# Nanobody design against a Pseudomonadota transmembrane protein

The target was a transmembrane protein from Pseudomonadota, possibly a single domain of it: MSVVLASVAFWAAARLTLVGDLGKPEIVHFKARFKRLKTSERKQLEADLTAKKITDKEFLDRLLVDWELKDKAGSAVPYTEQQRAELVEDWDGFEAALVEAYFENGRKAREAAEVAKNSEPPSATTI

The starting nanobody, numbered sequentially along its chain, was: EVQLVESGGGLVQAGGSLRLSCVASGIKFNSYLMAWYRQPPGNERDWVATISLFRKIYADSVKGRFTVSRDNAKNTLYLQMNSLEPEDTATYYCWDDDNKIWGQGTLVTVSS

Backbone model:
Amino acid sequence: MSVVLASVAFWAAARLTLVGDLGKPEIVHFKARFKRLKTSERKQLEADLTAKKITDKEFLDRLLVDWELKDKAGSAVPYTEQQRAELVEDWDGFEAALVEAYFENGRKAREAAEVAKNSEPPSATTI
Amino acid sequence: EVQLVESGGGLVQAGGSLRLSCVASGIKFNSYLMAWYRQPPGNERDWVATISLFRKIYADSVKGRFTVSRDNAKNTLYLQMNSLEPEDTATYYCWDDDNKIWGQGTLVTVSS
């Protein structure tokens, strides 16, 4: 039985900027849920994306499992592959926003670890 | 207390250039998404540009003329404005989407 330290998936904050003069400058806030891959698999997948051996779509096909997204009327947009394909086609930037959410979540986590490492308290036994 | 302070505004002739800065104080400035907005005299605040981790996105009216950038080590967001037109006259504000705060604004006046 493997040691379980966290859930097999995680939520990441996602943001999509509406582009257009008359569409009002809006930042759509939503959440995307990604698989927690084993470390070697994650590193390989990220390297493949950076090297352009896979596309954003192929990257998200391996990682993206859900979202919490609402339309302009406030109604939930169900996560389906058809809905994902339609949103990617309907406006530029949706797929990139999902990829950014993944990497931004990792950036925040690494930054928090660096702050904790650099903020270790002084020894309490020194006066 | 987190504050955003814009600077670099002023009077410039049409066709000229300005570089605006937005400096954060009070906390480390590492927000996911930052933006520039502007408010022309007597008008509502309009979106200008957004910068996130991988993307820079511009309103059509400024695309090709304005460039957004950031230096997280200096807690600073920038807006390079080239080929300025009188229609660019406005108070320019920075927006920090993570902390939900506006800067105080810096006035840009473009004379014909």

All structures and binding outcomes here were predicted by computation, and none was measured.

1. The first step made two edits in the binder's CDR2, T50Y and F54L. T50 had rested on target T17, while F54 lay against target E100 and F103 and hydrogen-bonded to E100 through its backbone. Predicted affinity rose, and both edits were carried forward. Y50 reached target P25 and I27, and L54 kept the backbone bond while settling against target A96, V99 and E100. Binder W47 and R55 also gained hydrogen bonds to the target backbone, at G23 and T17 respectively, although binder N30 lost those to target K108 and E111. The larger ring may have covered the strands better, or leucine may have seated the loop differently on the helix, but neither edit was tested alone.

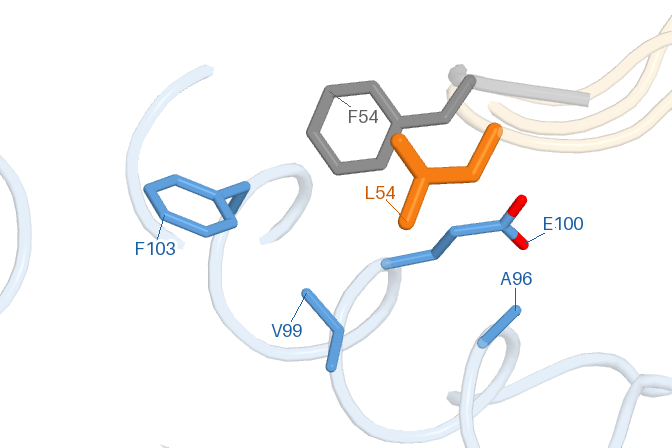
Binder edit F54L beside target A96, V99, E100 and F103, with the old side chain in gray, the new one in orange and target residues in blue. Dashes in these pictures mark polar contacts in a single prediction; the text counts only contacts that most of the models share.

2. L53V and I57L changed two aliphatic residues in CDR2. Binder L53 had touched E100 and F103 on the target helix, and I57 had touched T17 and V19 on a target strand. Predicted binding was greatly reduced, and the edits were dropped. The variant could not be placed on the target with confidence, so there were no new contacts to read. The shorter, beta-branched valine may have fitted the helix poorly, though the loss belonged to the pair.

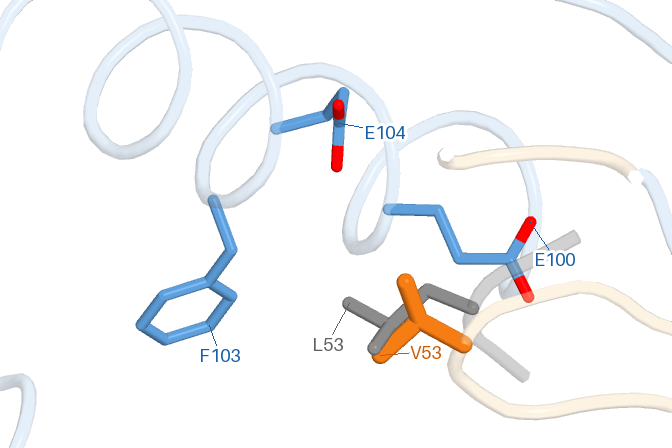
Binder edit L53V with target E100, F103 and E104.

3. D97E lengthened an acidic side chain in the binder's CDR3 by one methylene. D97 had formed a salt bridge with target R15 and a hydrogen bond with target H29. The edit was expected to help and became part of the best design so far. E97 gave up both polar contacts and lay against target I27 instead. Elsewhere, binder K28 met target E111 and Y50 met target T17, while binder Y32 left target R15 and E100. These contacts did not clearly explain the gain, although binder D98 still paired with R15 and may have made the lost bridge dispensable.

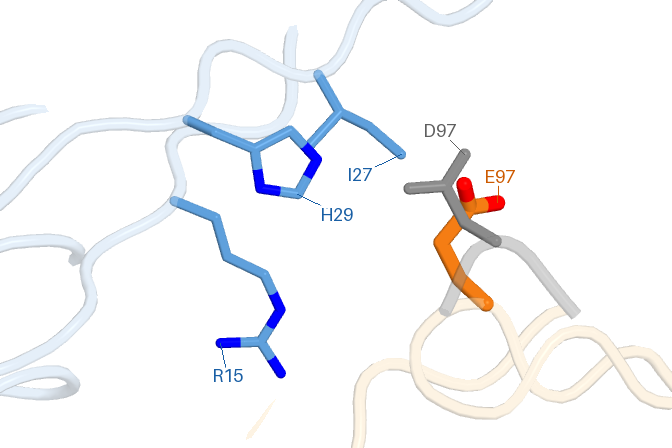
Binder edit D97E with target R15, I27 and H29.

4. N30I in CDR1 was combined with D98Y in CDR3. Binder N30 had only grazed target R107 and E111, whereas D98 held salt bridges with target R15 and K108. Predicted affinity fell, so neither edit was kept. I30 made only faint contact with R107, Y98 leaned on target R15 and E104, and binder E97 came away from target I27. Trading a carboxylate between two basic residues for a neutral ring was the likeliest cost, but a share for N30I could not be excluded.

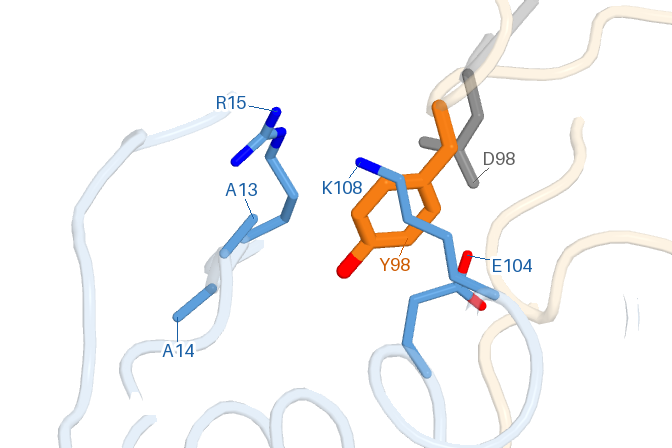
Binder edit D98Y near target R15, E104 and K108.

5. L33F put an aromatic ring in CDR1, where the binder's leucine had sat against target R15 and I27. This single edit was expected to hurt badly and was discarded. F33 still touched R15, but it met target E100 and E104 in place of I27, and the binder shifted on the target. Framework residue D46 lost its salt bridge with target K24, and binder W47 lost its hydrogen bond to target G23. The ring was probably too bulky for the space that leucine occupied, so its effects reached well beyond its own loop.

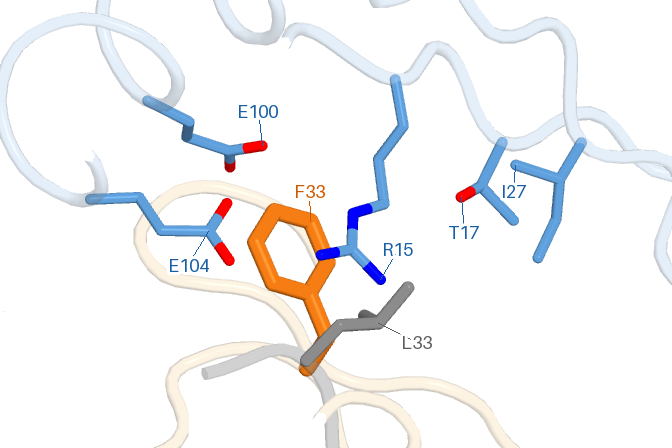
Binder edit L33F among target R15, T17, I27, E100 and E104.

6. Y32F removed a hydroxyl in CDR1, and I57L moved a side-chain branch in CDR2. Binder Y32 had contacted target K108, and I57 had contacted target T17 and V19. Predicted binding was essentially unchanged, and the step 3 design remained the best design so far. F32 spread across target E104, R107 and K108, while L57 touched target T17 and L18. The binder's framework lost its links from D46 to target K24 and from W47 to target G23, which may have offset the broader packing of the ring.

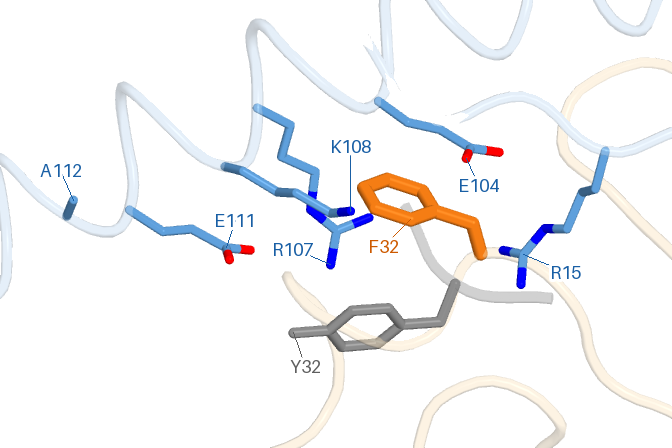
Binder edit Y32F with target E104, R107, K108 and their neighbours.

7. This step brought together Y32S, Y58A and E97L. On the binder, Y32 had lain against target K108, Y58 had brushed target V19, and E97 had rested on target I27. Predicted affinity fell steeply, and all three edits were rejected. No reliable bound arrangement emerged. Removing two aromatic rings could have cost both interface packing and support for the loops, but those effects could not be separated from the loss of charge at position 97.

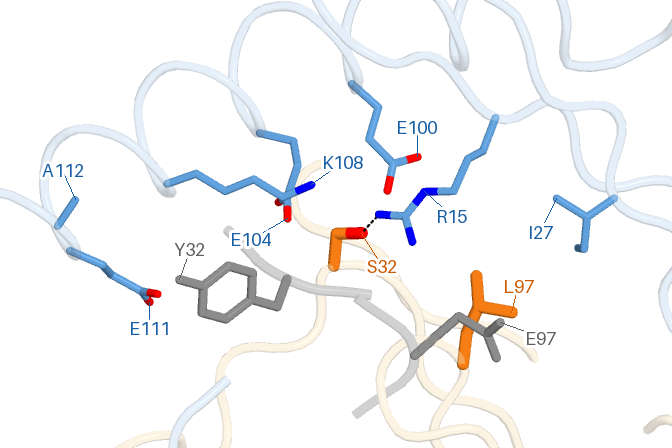
Binder edits Y32S and E97L with target residues including R15, I27 and K108.

8. Y32D and S52T were tried as a pair. Binder Y32 had touched target K108, and the small S52 had hydrogen-bonded to target E100. The pair was expected to hurt severely and was not carried forward. The prediction left the binder's position uncertain. An aspartate at position 32 may have been repelled by acidic residues on the target helix, and the extra methyl of threonine may have crowded the bond to E100.

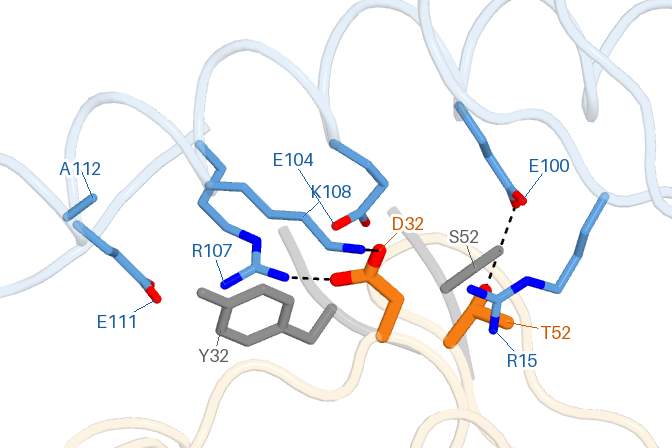
Binder edits Y32D and S52T near target E100, E104, R107 and K108.

9. G26S, N30D and Y32F all lay in the binder's CDR1. G26 had made glancing contact with target V115, as had N30 with target R107 and E111, while Y32 rested on target K108. Predicted affinity held about level, so the best design so far stayed in place. S26 had no lasting target contact, D30 sat near the like charge of E111, and F32 again covered target E104, R107 and K108. Positions 26 and 30 seemed peripheral enough to tolerate these changes, though small gains and losses might also have cancelled.

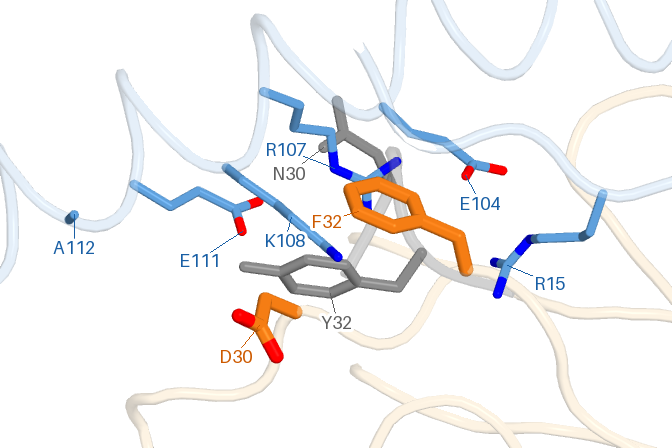
Binder edits Y32F and N30D near target E104, R107, K108 and E111.

10. G26L was joined by S52D and L53I. Binder G26 had skimmed target V115, while S52 hydrogen-bonded to target E100 and L53 lay against that same glutamate. Predicted binding was sharply reduced, and the edits were set aside. The variant had no dependable placement on the target. Replacing a hydroxyl donor with a negative charge next to E100 offered a plausible reason, and the beta branch of isoleucine may have added strain in the loop.

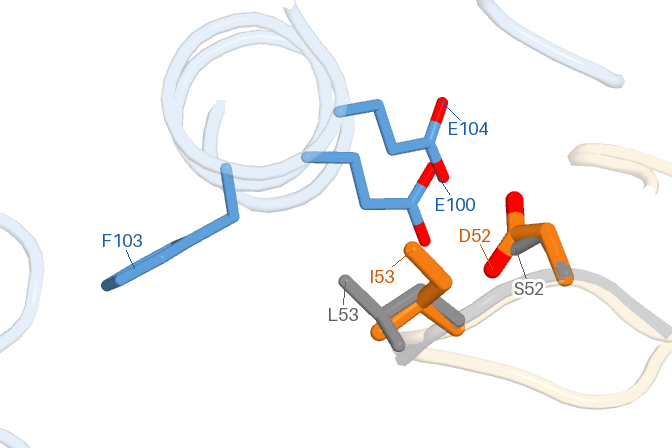
Binder edits L53I and S52D, laid onto the earlier design's pose, with target E100, F103 and E104.

11. N30S came with L54F, which restored the starting residue at that position. Binder N30 had lightly touched target R107 and E111, and L54 had contacted target A96, V99 and E100, with a backbone hydrogen bond to E100. There was no appreciable change in predicted binding, and the edits were not adopted. S30 hydrogen-bonded to E111, while F54 kept the backbone bond and exchanged A96 for target F103. Either hydrophobic residue appeared to suit position 54, which hinted that T50Y had mattered more in step 1 without establishing it.

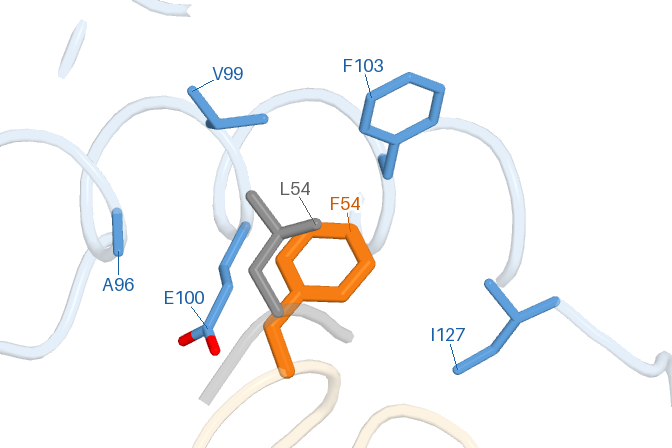
Binder edit L54F beside target A96, V99, E100 and F103.

12. L53M and R55E both altered CDR2. Binder L53 had touched target E100. R55 had formed a salt bridge with target D92, hydrogen-bonded to the backbone of target T17 and lain along target G93 and A96. A large fall in predicted affinity ruled the pair out. No trustworthy complex was obtained. Reversing the charge beside D92 would be expected to turn attraction into repulsion, although the methionine could also have contributed.

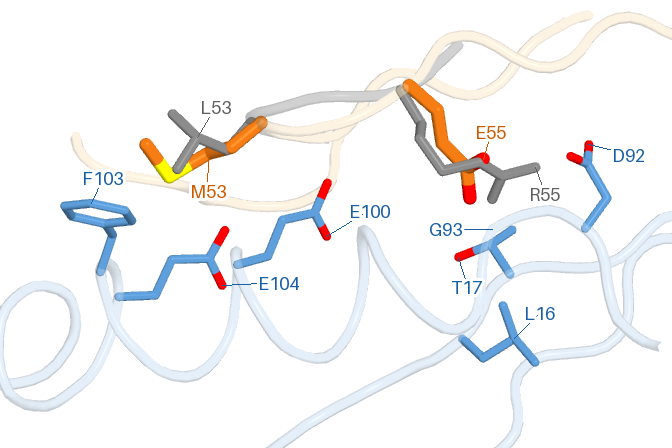
Binder edits R55E and L53M, laid onto the earlier design's pose, with target residues including T17, D92, G93 and E100.

13. Y32L, I57L and Y58E were made together. Binder Y32 had leaned on target K108 and I57 on target T17 and V19, while Y58 only just reached V19. The combination was expected to hurt greatly and was dropped. L32 merely grazed target R15 and R107, L57 touched target T17 and L18, and E58 found no stable partner. Binder W47 also lost its bond to target G23. Since I57L had been tolerated in step 6, suspicion fell on the missing ring at position 32, the new acid at position 58, or both.

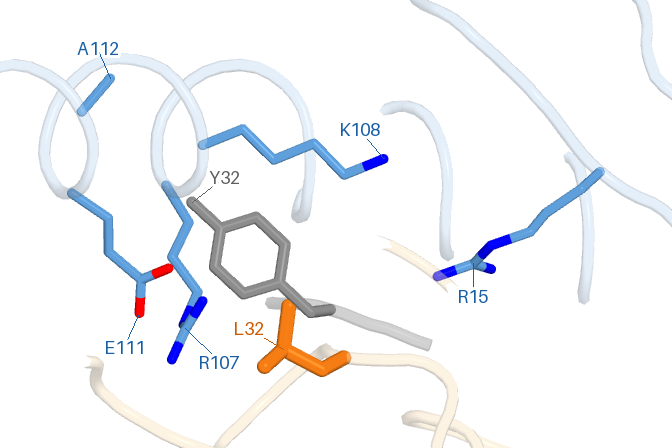
Binder edit Y32L near target R15, R107, K108 and E111.

14. R55K exchanged one basic residue for another in CDR2. The binder's arginine had linked the backbone of target T17 with the carboxylate of target D92 while lying over target G93 and A96. Predicted affinity fell a long way, and arginine was retained. K55 still bonded to the T17 backbone and paired with D92, but it no longer covered G93 and A96, and binder K28 lost touch with target E111. Positive charge alone therefore seemed insufficient. The longer arginine, with its flat guanidinium group, probably filled this site in a way that lysine could not.

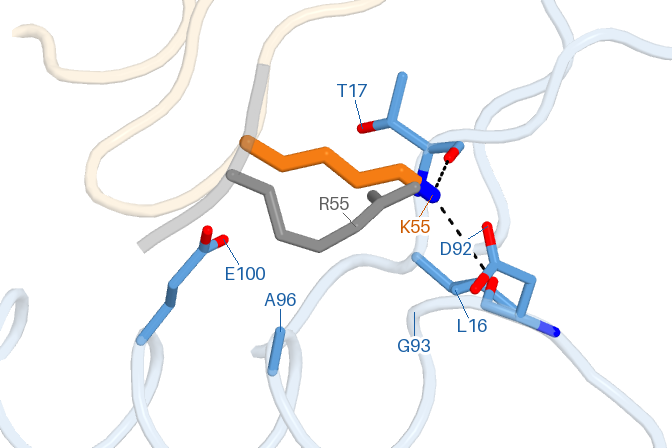
Binder edit R55K with target T17, D92, G93, A96 and nearby residues.

15. L53F and D98Y introduced aromatic rings into CDR2 and CDR3. Binder L53 had rested on target E100, and D98 had made salt bridges to target R15 and K108. Predicted binding was heavily reduced, leaving the step 3 design as the best design so far. The binder could not be positioned reliably. D98Y had been part of a milder loss in step 4, so a ring at position 53 may have done additional harm, though the two variants also differed at position 30.

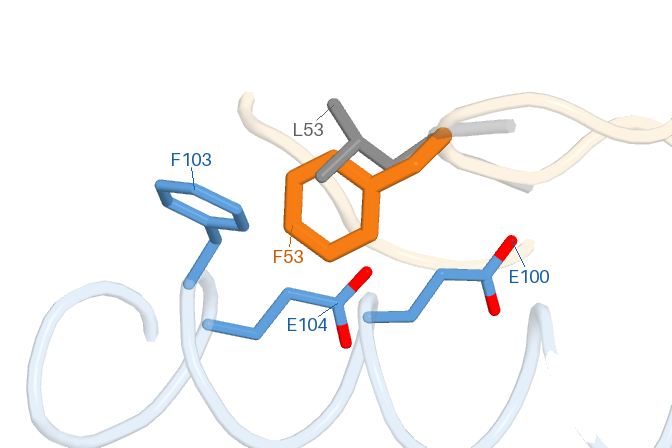
Binder edit L53F, laid onto the earlier design's pose, with target E100, F103 and E104.

16. F29N was combined with Y32F and I57L. Binder F29 had no consistent target contact, Y32 had touched target K108, and I57 had touched target T17 and V19. Predicted binding was improved, and all three edits entered the best design so far. N29 just brushed target E111, F32 lay across target E104, R107 and K108, and L57 met target T17 and L18. Binder L53 gained contact with E104, while K28 left E111 and W47 lost its bond to target G23. The other two edits had been neutral together in step 6, so F29N made the difference in this background. Its faint contact did not explain why, and a change in the shape of CDR1 was only a possibility.

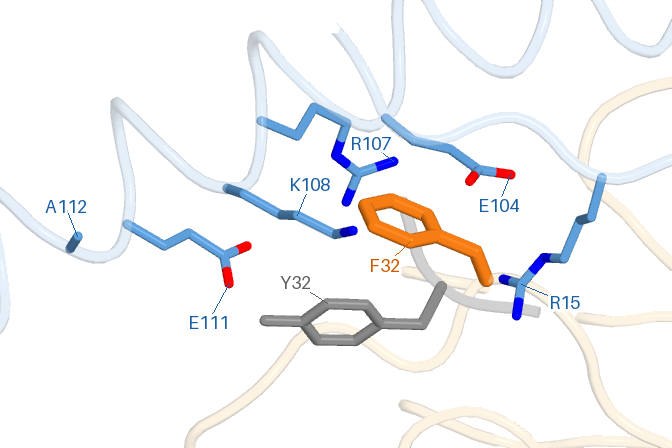
Binder edit Y32F shown against target residues including E104, R107, K108 and E111.

17. N30Y and F32N added one ring to CDR1 and removed another. Binder N30 had scarcely reached target K108 and E111, whereas F32 had covered target E104, R107 and K108. The exchange was expected to hurt, and it was not kept. Y30 made a backbone hydrogen bond to R107, but N32 touched only E104, and binder D98 ended up near the like charge of that glutamate. The new bond probably failed to make up for a ring lying on the long side chains of the target helix.

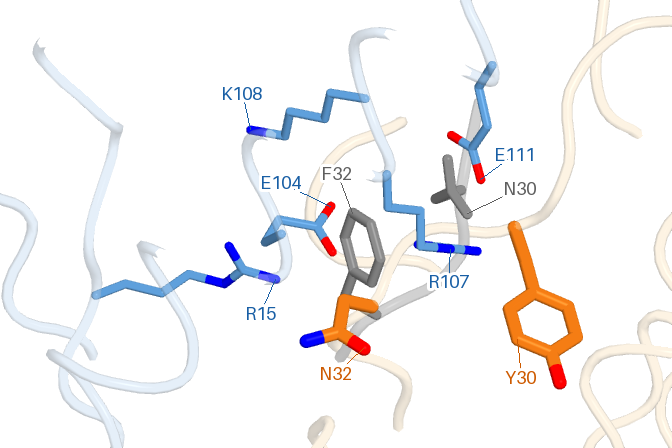
Binder edits F32N and N30Y with target R15, E104, R107, K108 and E111.

18. L53Y and R55Y placed two tyrosines in CDR2. Binder L53 had contacted target E100 and E104, and R55 had engaged the target's T17 backbone, D92, G93 and A96. Predicted affinity dropped sharply, and both edits were discarded. The prediction did not settle on a credible complex. Tyrosine could not reproduce the salt bridge to D92, and two large rings may have crowded the loop against the helix.

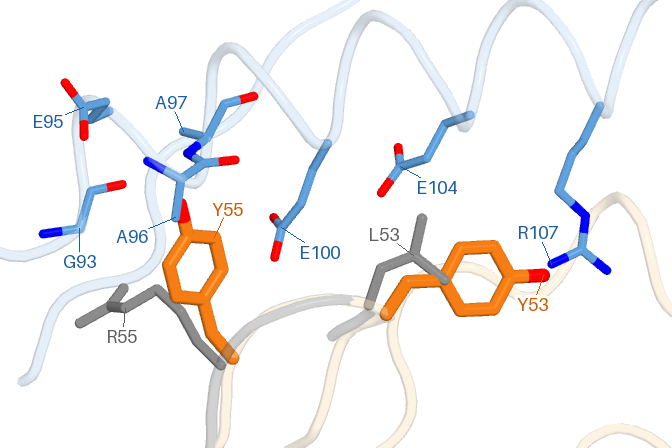
Binder edits R55Y and L53Y near target G93, A96, E100 and E104.

19. L53N substituted a polar amide of similar size for the binder leucine that had lain against target E100 and E104. On its own it greatly reduced predicted binding, so leucine stayed. No bound position could be assigned with confidence. Although both target neighbours were charged, leucine probably packed on the hydrocarbon portions of their side chains, a role that asparagine would fill poorly. The earlier losses with valine, isoleucine, methionine, phenylalanine and tyrosine suggested that shape mattered too, but each of those came with other edits.

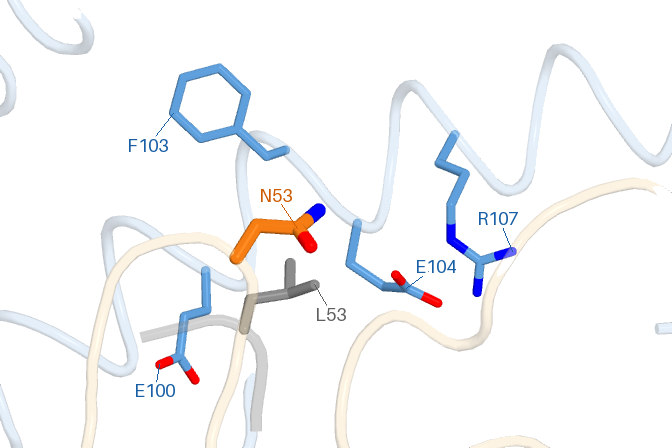
Binder edit L53N with target E100, F103, E104 and R107.

The best design overall came from step 16 and carried F29N, Y32F, T50Y, F54L, I57L and D97E. Its predicted binding was greatly improved over the start, and its interface was modelled with confidence.

Its sequence was: EVQLVESGGGLVQAGGSLRLSCVASGIKNNSFLMAWYRQPPGNERDWVAYISLLRKLYADSVKGRFTVSRDNAKNTLYLQMNSLEPEDTATYYCWDEDNKIWGQGTLVTVSS

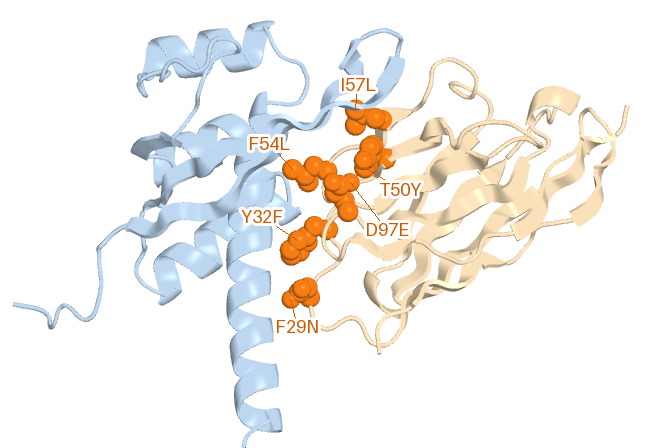
The whole final complex, with the target in pale blue, the binder in pale orange and the side chains that differ from the start as orange spheres.

The predictions favored a binder whose CDR2 fitted closely around target E100 and reached across to the neighbouring strands. That meant a small hydrogen-bond donor at S52, leucine at position 53, and leucine or phenylalanine at position 54 with its backbone bonded to E100. Position 55 called for arginine, which joined target D92 to the T17 backbone while covering G93 and A96. Along the strands, binder W47 and Y50 supplied aromatic surface for target T17, V19 and P25, and position 57 accepted isoleucine or leucine.

In the other loops, the predictions favored an aromatic ring at binder position 32 against target E104, R107 and K108, with leucine at position 33 beside target R15. Glutamate was preferred to aspartate at position 97, where it touched target I27, and every improved design kept D98 as a partner for R15. Asparagine at binder position 29 was expected to help alongside F32 and L57, while positions 26 and 30 appeared to contribute little.

The clearest things to avoid, each shown by a single edit, were a bulky ring at binder position 33, a polar amide at 53 and lysine at 55. Combined edits also argued, less directly, against acids at positions 52 and 55, other replacements for L53, non-aromatic residues at 32 and loss of the charge at 98. In these predictions, matching a core residue's charge or size alone was not enough to preserve binding.